# Side-chain preferences of a nanobody against a DUF892 family protein

The surface this nanobody covers is formed by helices of a DUF892 family protein from Actinomycetota, and it mixes charged side chains with hydrophobic patches. All structures and all reported effects on binding are computational predictions, not experimental measurements.

Target sequence: MNKIGLALRELYRAEEELADEYVKVGERLAAEHDIWYECKRFAEECHLHADAIRPVAARYEEQLAPADDSEVGETTTAALRHKLSELLGRRPESGLLLLRSLRQLYLQAQEVSFHWLIAGQLAQATRDQELLTLVDELHRETLTQIKWLKTQAKVASPQALVVGSRS

Starting nanobody, numbered sequentially rather than by an antibody scheme: EVQLAESGGGLVEPGGSLRLSCAASGRVSSFYAMGWGRQAPGKQRELVATIIRNGFTFYVDSVKGRFTISRDNAKNTVYLQMNSLKPEDTAVYYCNAKGLDDSFKRYDSWGQGTQVTVSS

Computed backbone of the complex, before any changes:
Amino acid sequence: MNKIGLALRELYRAEEELADEYVKVGERLAAEHDIWYECKRFAEECHLHADAIRPVAARYEEQLAPADDSEVGETTTAALRHKLSELLGRRPESGLLLLRSLRQLYLQAQEVSFHWLIAGQLAQATRDQELLTLVDELHRETLTQIKWLKTQAKVASPQALVVGSRS
Amino acid sequence: EVQLAESGGGLVEPGGSLRLSCAASGRVSSFYAMGWGRQAPGKQRELVATIIRNGFTFYVDSVKGRFTISRDNAKNTVYLQMNSLKPEDTAVYYCNAKGLDDSFKRYDSWGQGTQVTVSS
């Protein structure tokens, strides 16, 4: 068992799950163009990060399936989540729903960032220049996502929790 | 919606060079990856080079050091510089683009291909 390969598998999974969450939030909030646009961009970044991790993981004996193939079980669970999201999305949008969505994205983005931090340490310890370059380039994008999410939460929270909910 | 037009293929001697071009068109707000795949007779298509939105590049081992993928944003074009060509590189080369459309659906589009033949 290659422990570095397993660590990269965890990063890969976290990136694909974050991409899925960006898609859900972007679809739910499609009428809010700025949120829709950034969710689309960030979902693409997560897919790009996952695609970039696959060949590196293979060097550590970890074969990661392409996102489409790895989603068989996810497809069934995703169908159930999608149906539930459709029911919730039929309600008028509320500030609390927005805050909950931002919180979930933030927590998942922080999980991804933690996995990048570990990958960077592994790259240095093994002198793996390819992995180190990947971490330097792609972790920065995850950090930008986190900064944006914090900004959105700062903007949204007084409106939702002090001024009053809007349905 | 994404249309990809390859050019630059041809016949070249072993050790020679070719530069493939892929012009992208259509309304796509972003790509997360563009690349080149190839399909030799009787074989499955394989992706051989990829460039991602931030400029980072990936190559399959058989072409590392010989092929270079690059992007020209002003021309909306992706290039594959192929040096030190071998008979094994003979294939139809296809441009590839991946991303999300405005409905958050993944797309993985391929061009029509350009023939590269390496022989004496």

Initially, the binder's CDR1 meets target E44, H47 and L48. CDR2 reaches from E44 across A52 to T133 and L134, while CDR3 extends from H47 to W36 and V23. Each design is compared with the reference, the best binder up to that point. Substitutions always refer to the nanobody.

## 1. N54S and F56Y

N54S with F56Y is likely a wash. In CDR2, N54 only grazes the target, whereas serine forms a hydrogen bond to target E141. Tyrosine at 56 keeps the contact with target T133 but exchanges L134 for E137. The added polar contacts bring no evident net gain, and the starting binder remains the reference.

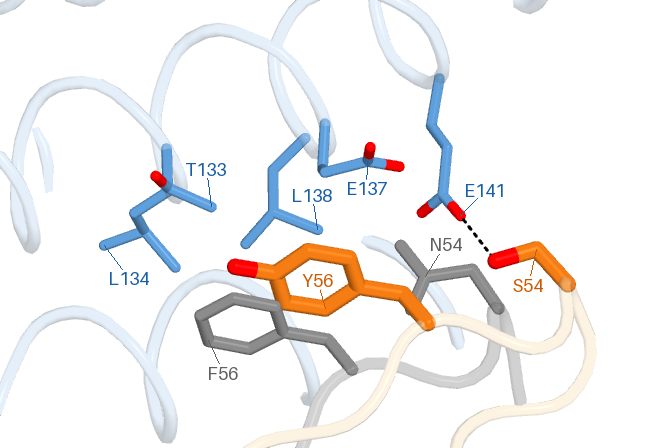
N54S and F56Y beside target T133, L134, E137, L138 and E141, with old side chains in gray, new ones in orange and target residues in blue. Each close-up shows one of several predicted models, with close polar atoms joined by dashes; the text goes by what most predictions agree on, which may be fewer bonds.

## 2. S29T

The S29T variant is predicted to bind about as strongly as the reference. Neither side chain at this CDR1 position makes lasting contact with the target, so the extra methyl group has no apparent partner. The substitution is not kept.

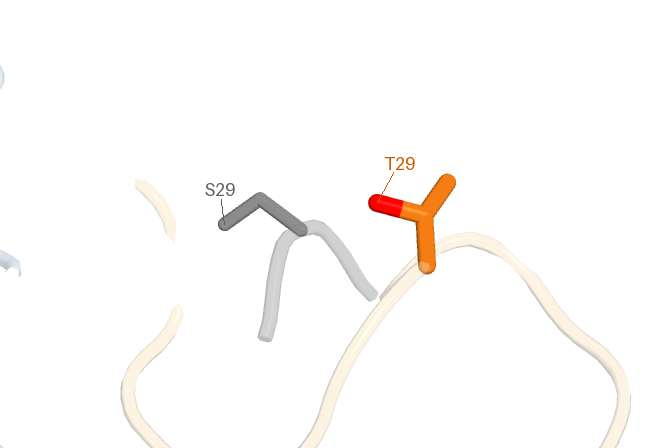
S29T, with the old binder laid onto the new pose and no target residue near enough to draw.

## 3. M34L and F58Q

M34L with F58Q yields a binder predicted to grip the target far more firmly. In CDR2, F58 lies against target A52 and L134. Glutamine gives up L134 but stays on A52 and hydrogen-bonds to its backbone, which a phenyl ring cannot do. CDR1 position 34 has no stable target contact with either side chain. The new bond is a plausible explanation, but an internal effect of leucine cannot be excluded. Both substitutions enter the reference.

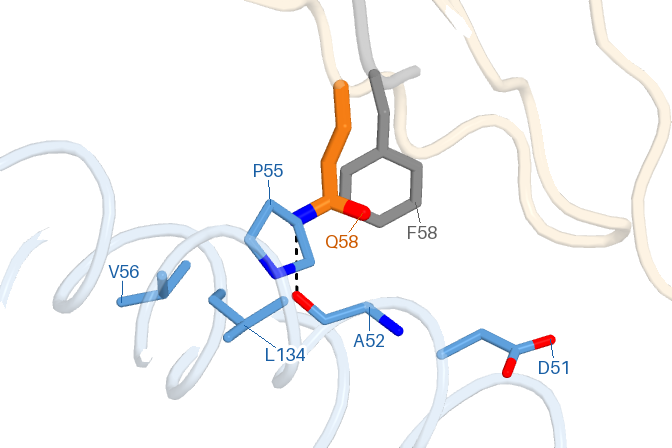
F58Q near target D51, A52, P55 and L134.

## 4. Y32D and F104S

Following Y32D and F104S, the binder is expected to bind much more weakly. Y32 in CDR1 covers target E44, H47 and L48, and F104 in CDR3 rests among target V23, G26, E27, W36 and K40. The variant cannot be placed reliably, so its contacts are unknown. Removing two large rings presumably sacrifices buried surface, and aspartate may be repelled by target E44. Their shares cannot be separated, and neither is kept.

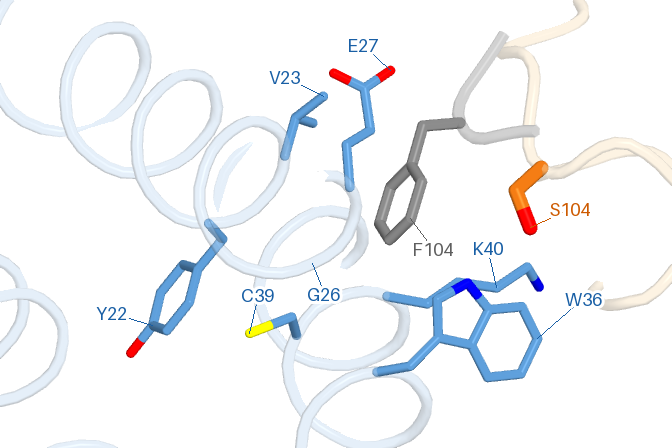
F104S, with the variant laid onto the earlier pose, among target V23, G26, E27, W36 and K40.

## 5. F56N

F56N is likely a setback. The reference's ring spans target T133, L134 and E137, whereas asparagine only brushes E137. Binder N54 also loses its hydrogen bond to target E141, and a new salt bridge from binder K98 to target D51 does not compensate. Since tyrosine was tolerated in design 1, this position seems to need a broad side chain. F56 stays.

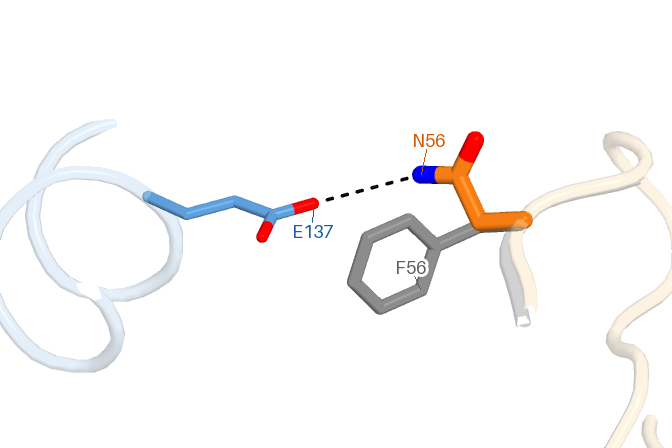
F56N beside target E137, with the old binder laid onto the new pose.

## 6. Y32F and N54I

The Y32F, N54I variant is computed to bind far less strongly. Without its hydroxyl, the ring at 32 leaves target E44 and H47 and scarcely reaches L48. Isoleucine at 54 meets target L138 but cannot hydrogen-bond to E141, and binder R53 loses its salt bridge to target E44. Both substitutions remove polar groups near acidic residues, so either could be responsible. The pair is discarded.

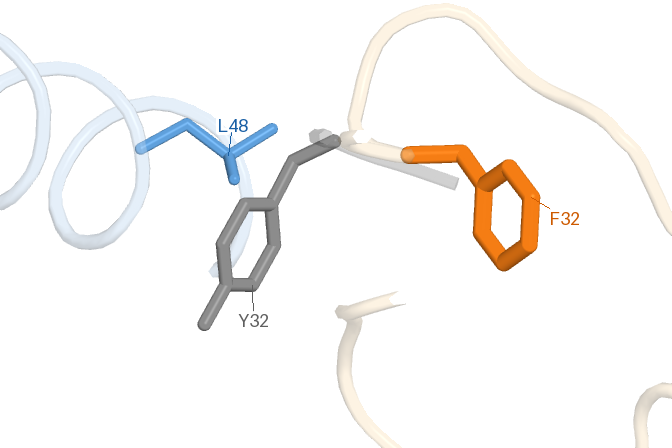
Y32F near target L48, with the old binder laid onto the new pose.

## 7. A33L

A33L yields a binder that, in the model, holds the target more firmly. Alanine at this CDR1 position makes no sustained contact, while leucine reaches target D51. Binder K98 also gains a salt bridge to D51, although it approaches the like-charged target R54, and binder R53 bonds to the backbone of target R41. Leucine may fill a gap and help seat the neighbouring loops. It joins the reference.

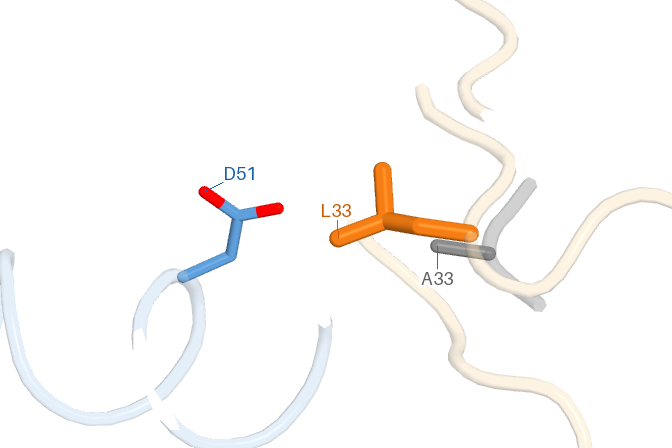
A33L beside target D51.

## 8. I52F and S103G

With I52F and S103G, predicted binding is stronger. In CDR2, I52 touches target L48 alone, whereas phenylalanine covers L48, D51 and A52, and binder N54 now meets L48 too. In CDR3, position 103 only skims target E27 before and after. The wider ring plausibly outweighs several losses, including the bond from binder R53 to target R41, though glycine could contribute by freeing the loop. Both are carried forward.

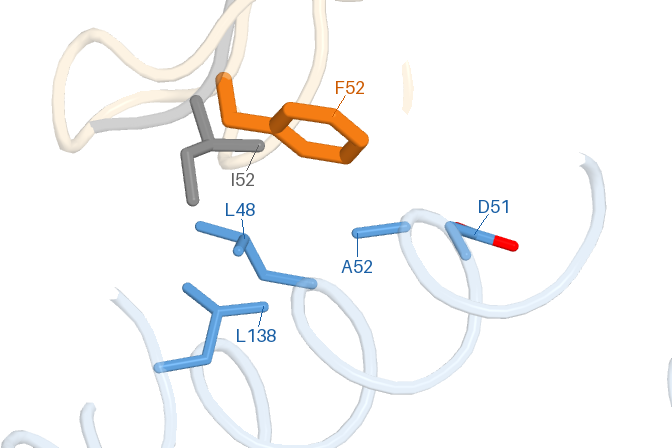
I52F against target L48, D51 and A52, with L138 nearby.

## 9. F52L

F52L is likely a step backward. Leucine retains target L48 but loses D51 and A52, and binder N54 leaves L48. These contacts resemble those of the earlier isoleucine, suggesting that hydrophobicity alone is insufficient and that the ring's reach matters. F52 is retained.

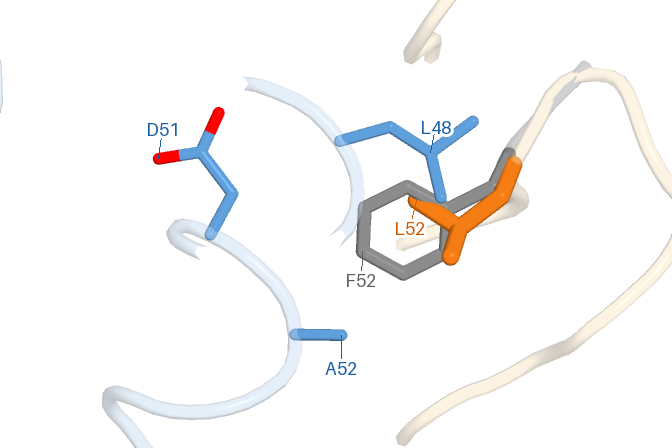
F52L beside target L48, D51 and A52.

## 10. K98S and D101G

The K98S, D101G variant is predicted to bind much less strongly. Both sites lie in CDR3, where K98 leans on target D51 and pairs with its charge, while D101 makes only slight contact with target K40. No dependable pose emerges for the variant. Serine cannot reproduce the salt bridge and glycine may loosen the loop, but neither explanation is isolated. The reference stands.

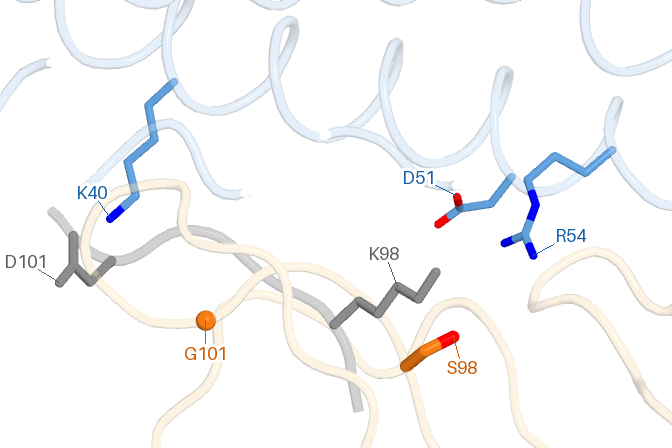
K98S and D101G near target K40, D51 and R54.

## 11. R53S and R106K

R53S with R106K gives a binder expected to grip about as firmly as the reference. Serine in CDR2 abandons the salt bridge to target E44 and only grazes L48. Lysine in CDR3 keeps the salt bridge to target E16 and the packing on H47, but loses D68 and the hydrogen bond to H47. The contacts do not explain why so many losses cost so little. Neither substitution is adopted.

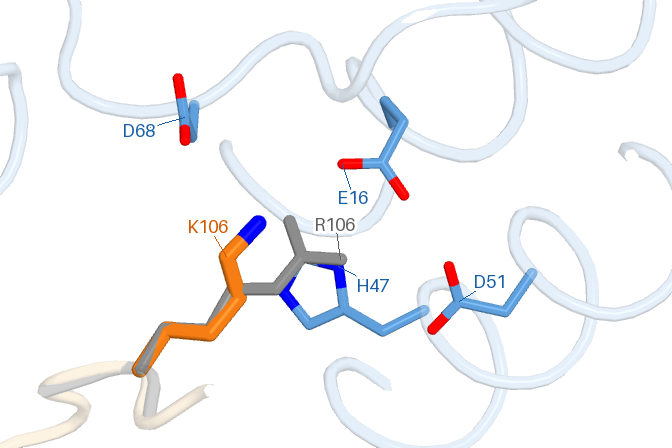
R106K among target E16, H47, D51 and D68.

## 12. L100H

After L100H, the binder is predicted to bind more weakly. Histidine in CDR3 still lies against target A43, E44 and H47, and adds a hydrogen bond to H47. However, its backbone no longer bonds to target K40, a role that passes to binder D101, and binder D102 separates from target W36. The rigid, polar ring may displace the loop. L100 stays.

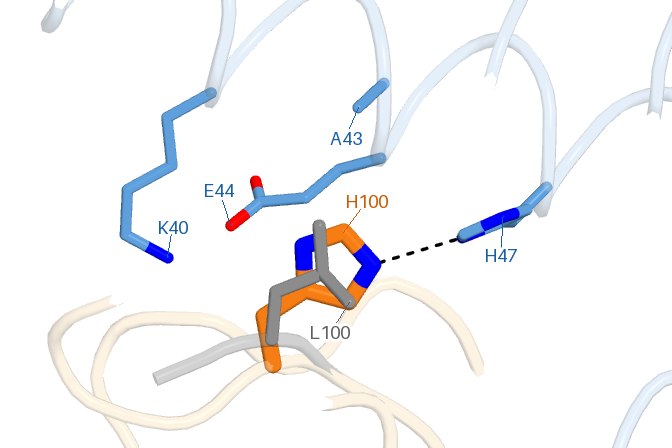
L100H among target K40, A43, E44 and H47.

## 13. D101Y and K105Y

D101Y with K105Y is likely a large setback. In CDR3, Y101 touches target K40 as lightly as aspartate does, while Y105 finds target A78 and R81 where lysine has no steady partner. Meanwhile, binder L100 loses target A43 and H47, and binder D102 loses its backbone bond to target W36. One or both rings may pull the loop out of position, and the pair is dropped.

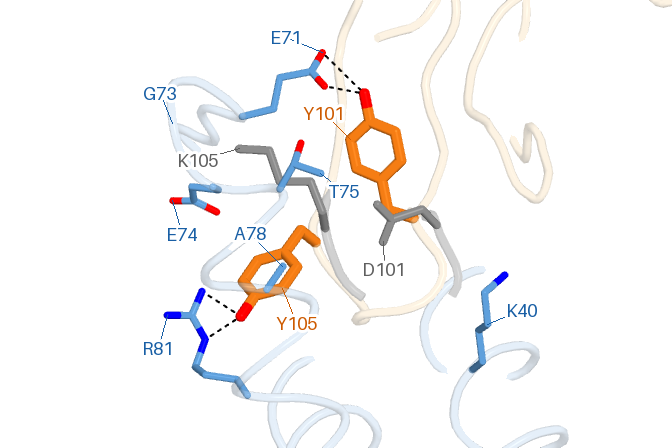
D101Y and K105Y near target K40, A78 and R81.

## 14. F56Y and L100M

The F56Y, L100M variant is expected to bind about as strongly as the reference. Tyrosine retains target L134 and E137 and adds A52. Methionine loses target H47 but keeps A43, E44 and the backbone bond to K40. A flexible, nonpolar chain appears to fit here more easily than histidine, although the two substitutions could offset each other. The reference is unchanged.

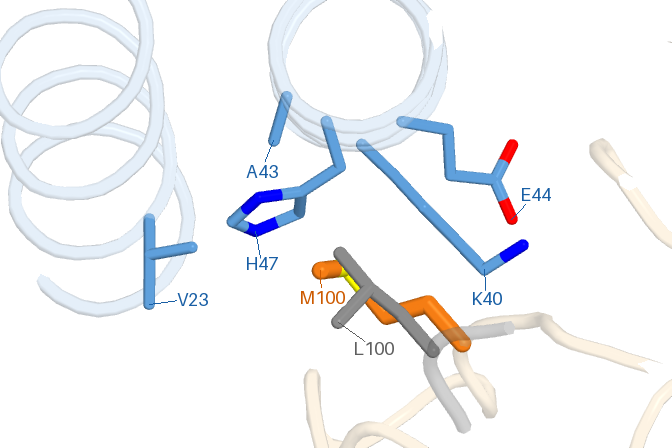
L100M near target V23, K40, A43, E44 and H47.

## 15. G103P

G103P yields a binder modelled to hold the target less firmly. Glycine hardly contacts target E27, whereas proline settles against target W36. Yet binder D102 loses its backbone bond to W36, and binder L100 leaves target H47. Proline's restricted backbone may prevent a turn that serine and glycine both allow. G103 is kept.

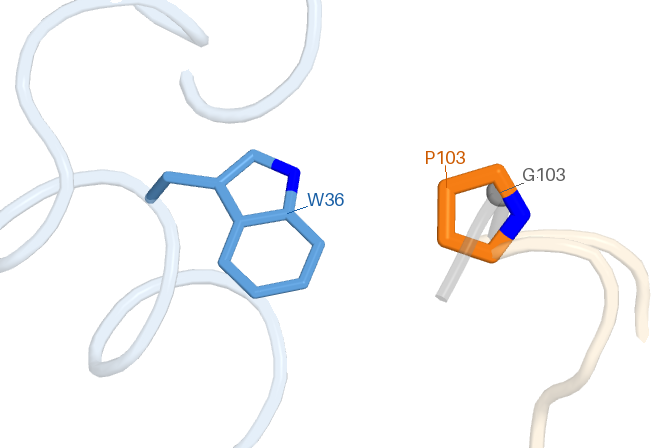
G103P beside target W36.

## What the target asks of a binder

The best binder is design 8, which carries A33L, M34L, I52F, F58Q and S103G. Its interface is modelled with confidence, and it is predicted to bind far more strongly than the starting nanobody.

Final sequence: EVQLAESGGGLVEPGGSLRLSCAASGRVSSFYLLGWGRQAPGKQRELVATIFRNGFTQYVDSVKGRFTISRDNAKNTVYLQMNSLKPEDTAVYYCNAKGLDDGFKRYDSWGQGTQVTVSS

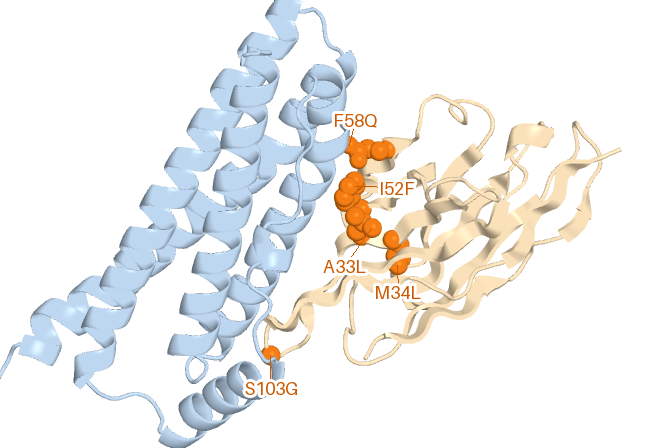
The final complex, with the target in pale blue, the binder in pale orange and side chains that differ from the start as orange spheres.

The predictions favor broad coverage of the target helix around L48, D51 and A52, with leucine at binder position 33 and phenylalanine at 52. Position 56 suits an aromatic ring over target L134 and E137, and position 100 a nonpolar chain against target A43 and E44.

Support for other positions comes from paired substitutions and is less certain. It favors keeping binder Y32 over target E44, H47 and L48, F104 beside target V23 and W36, and K98 opposite target D51. It also favors Q58 bonding to the backbone of target A52, and a small polar residue at 54 near target E141. The binder's arginines at 53 and 106 appear replaceable, at least together.

The models argue against shrinking the aromatic contacts, and against changes that seem to disturb CDR3's backbone bonds to target W36 and K40: histidine at 100, proline at 103, or tyrosines at both 101 and 105. Each of these loop variants gains a local contact, yet is predicted to bind more weakly overall.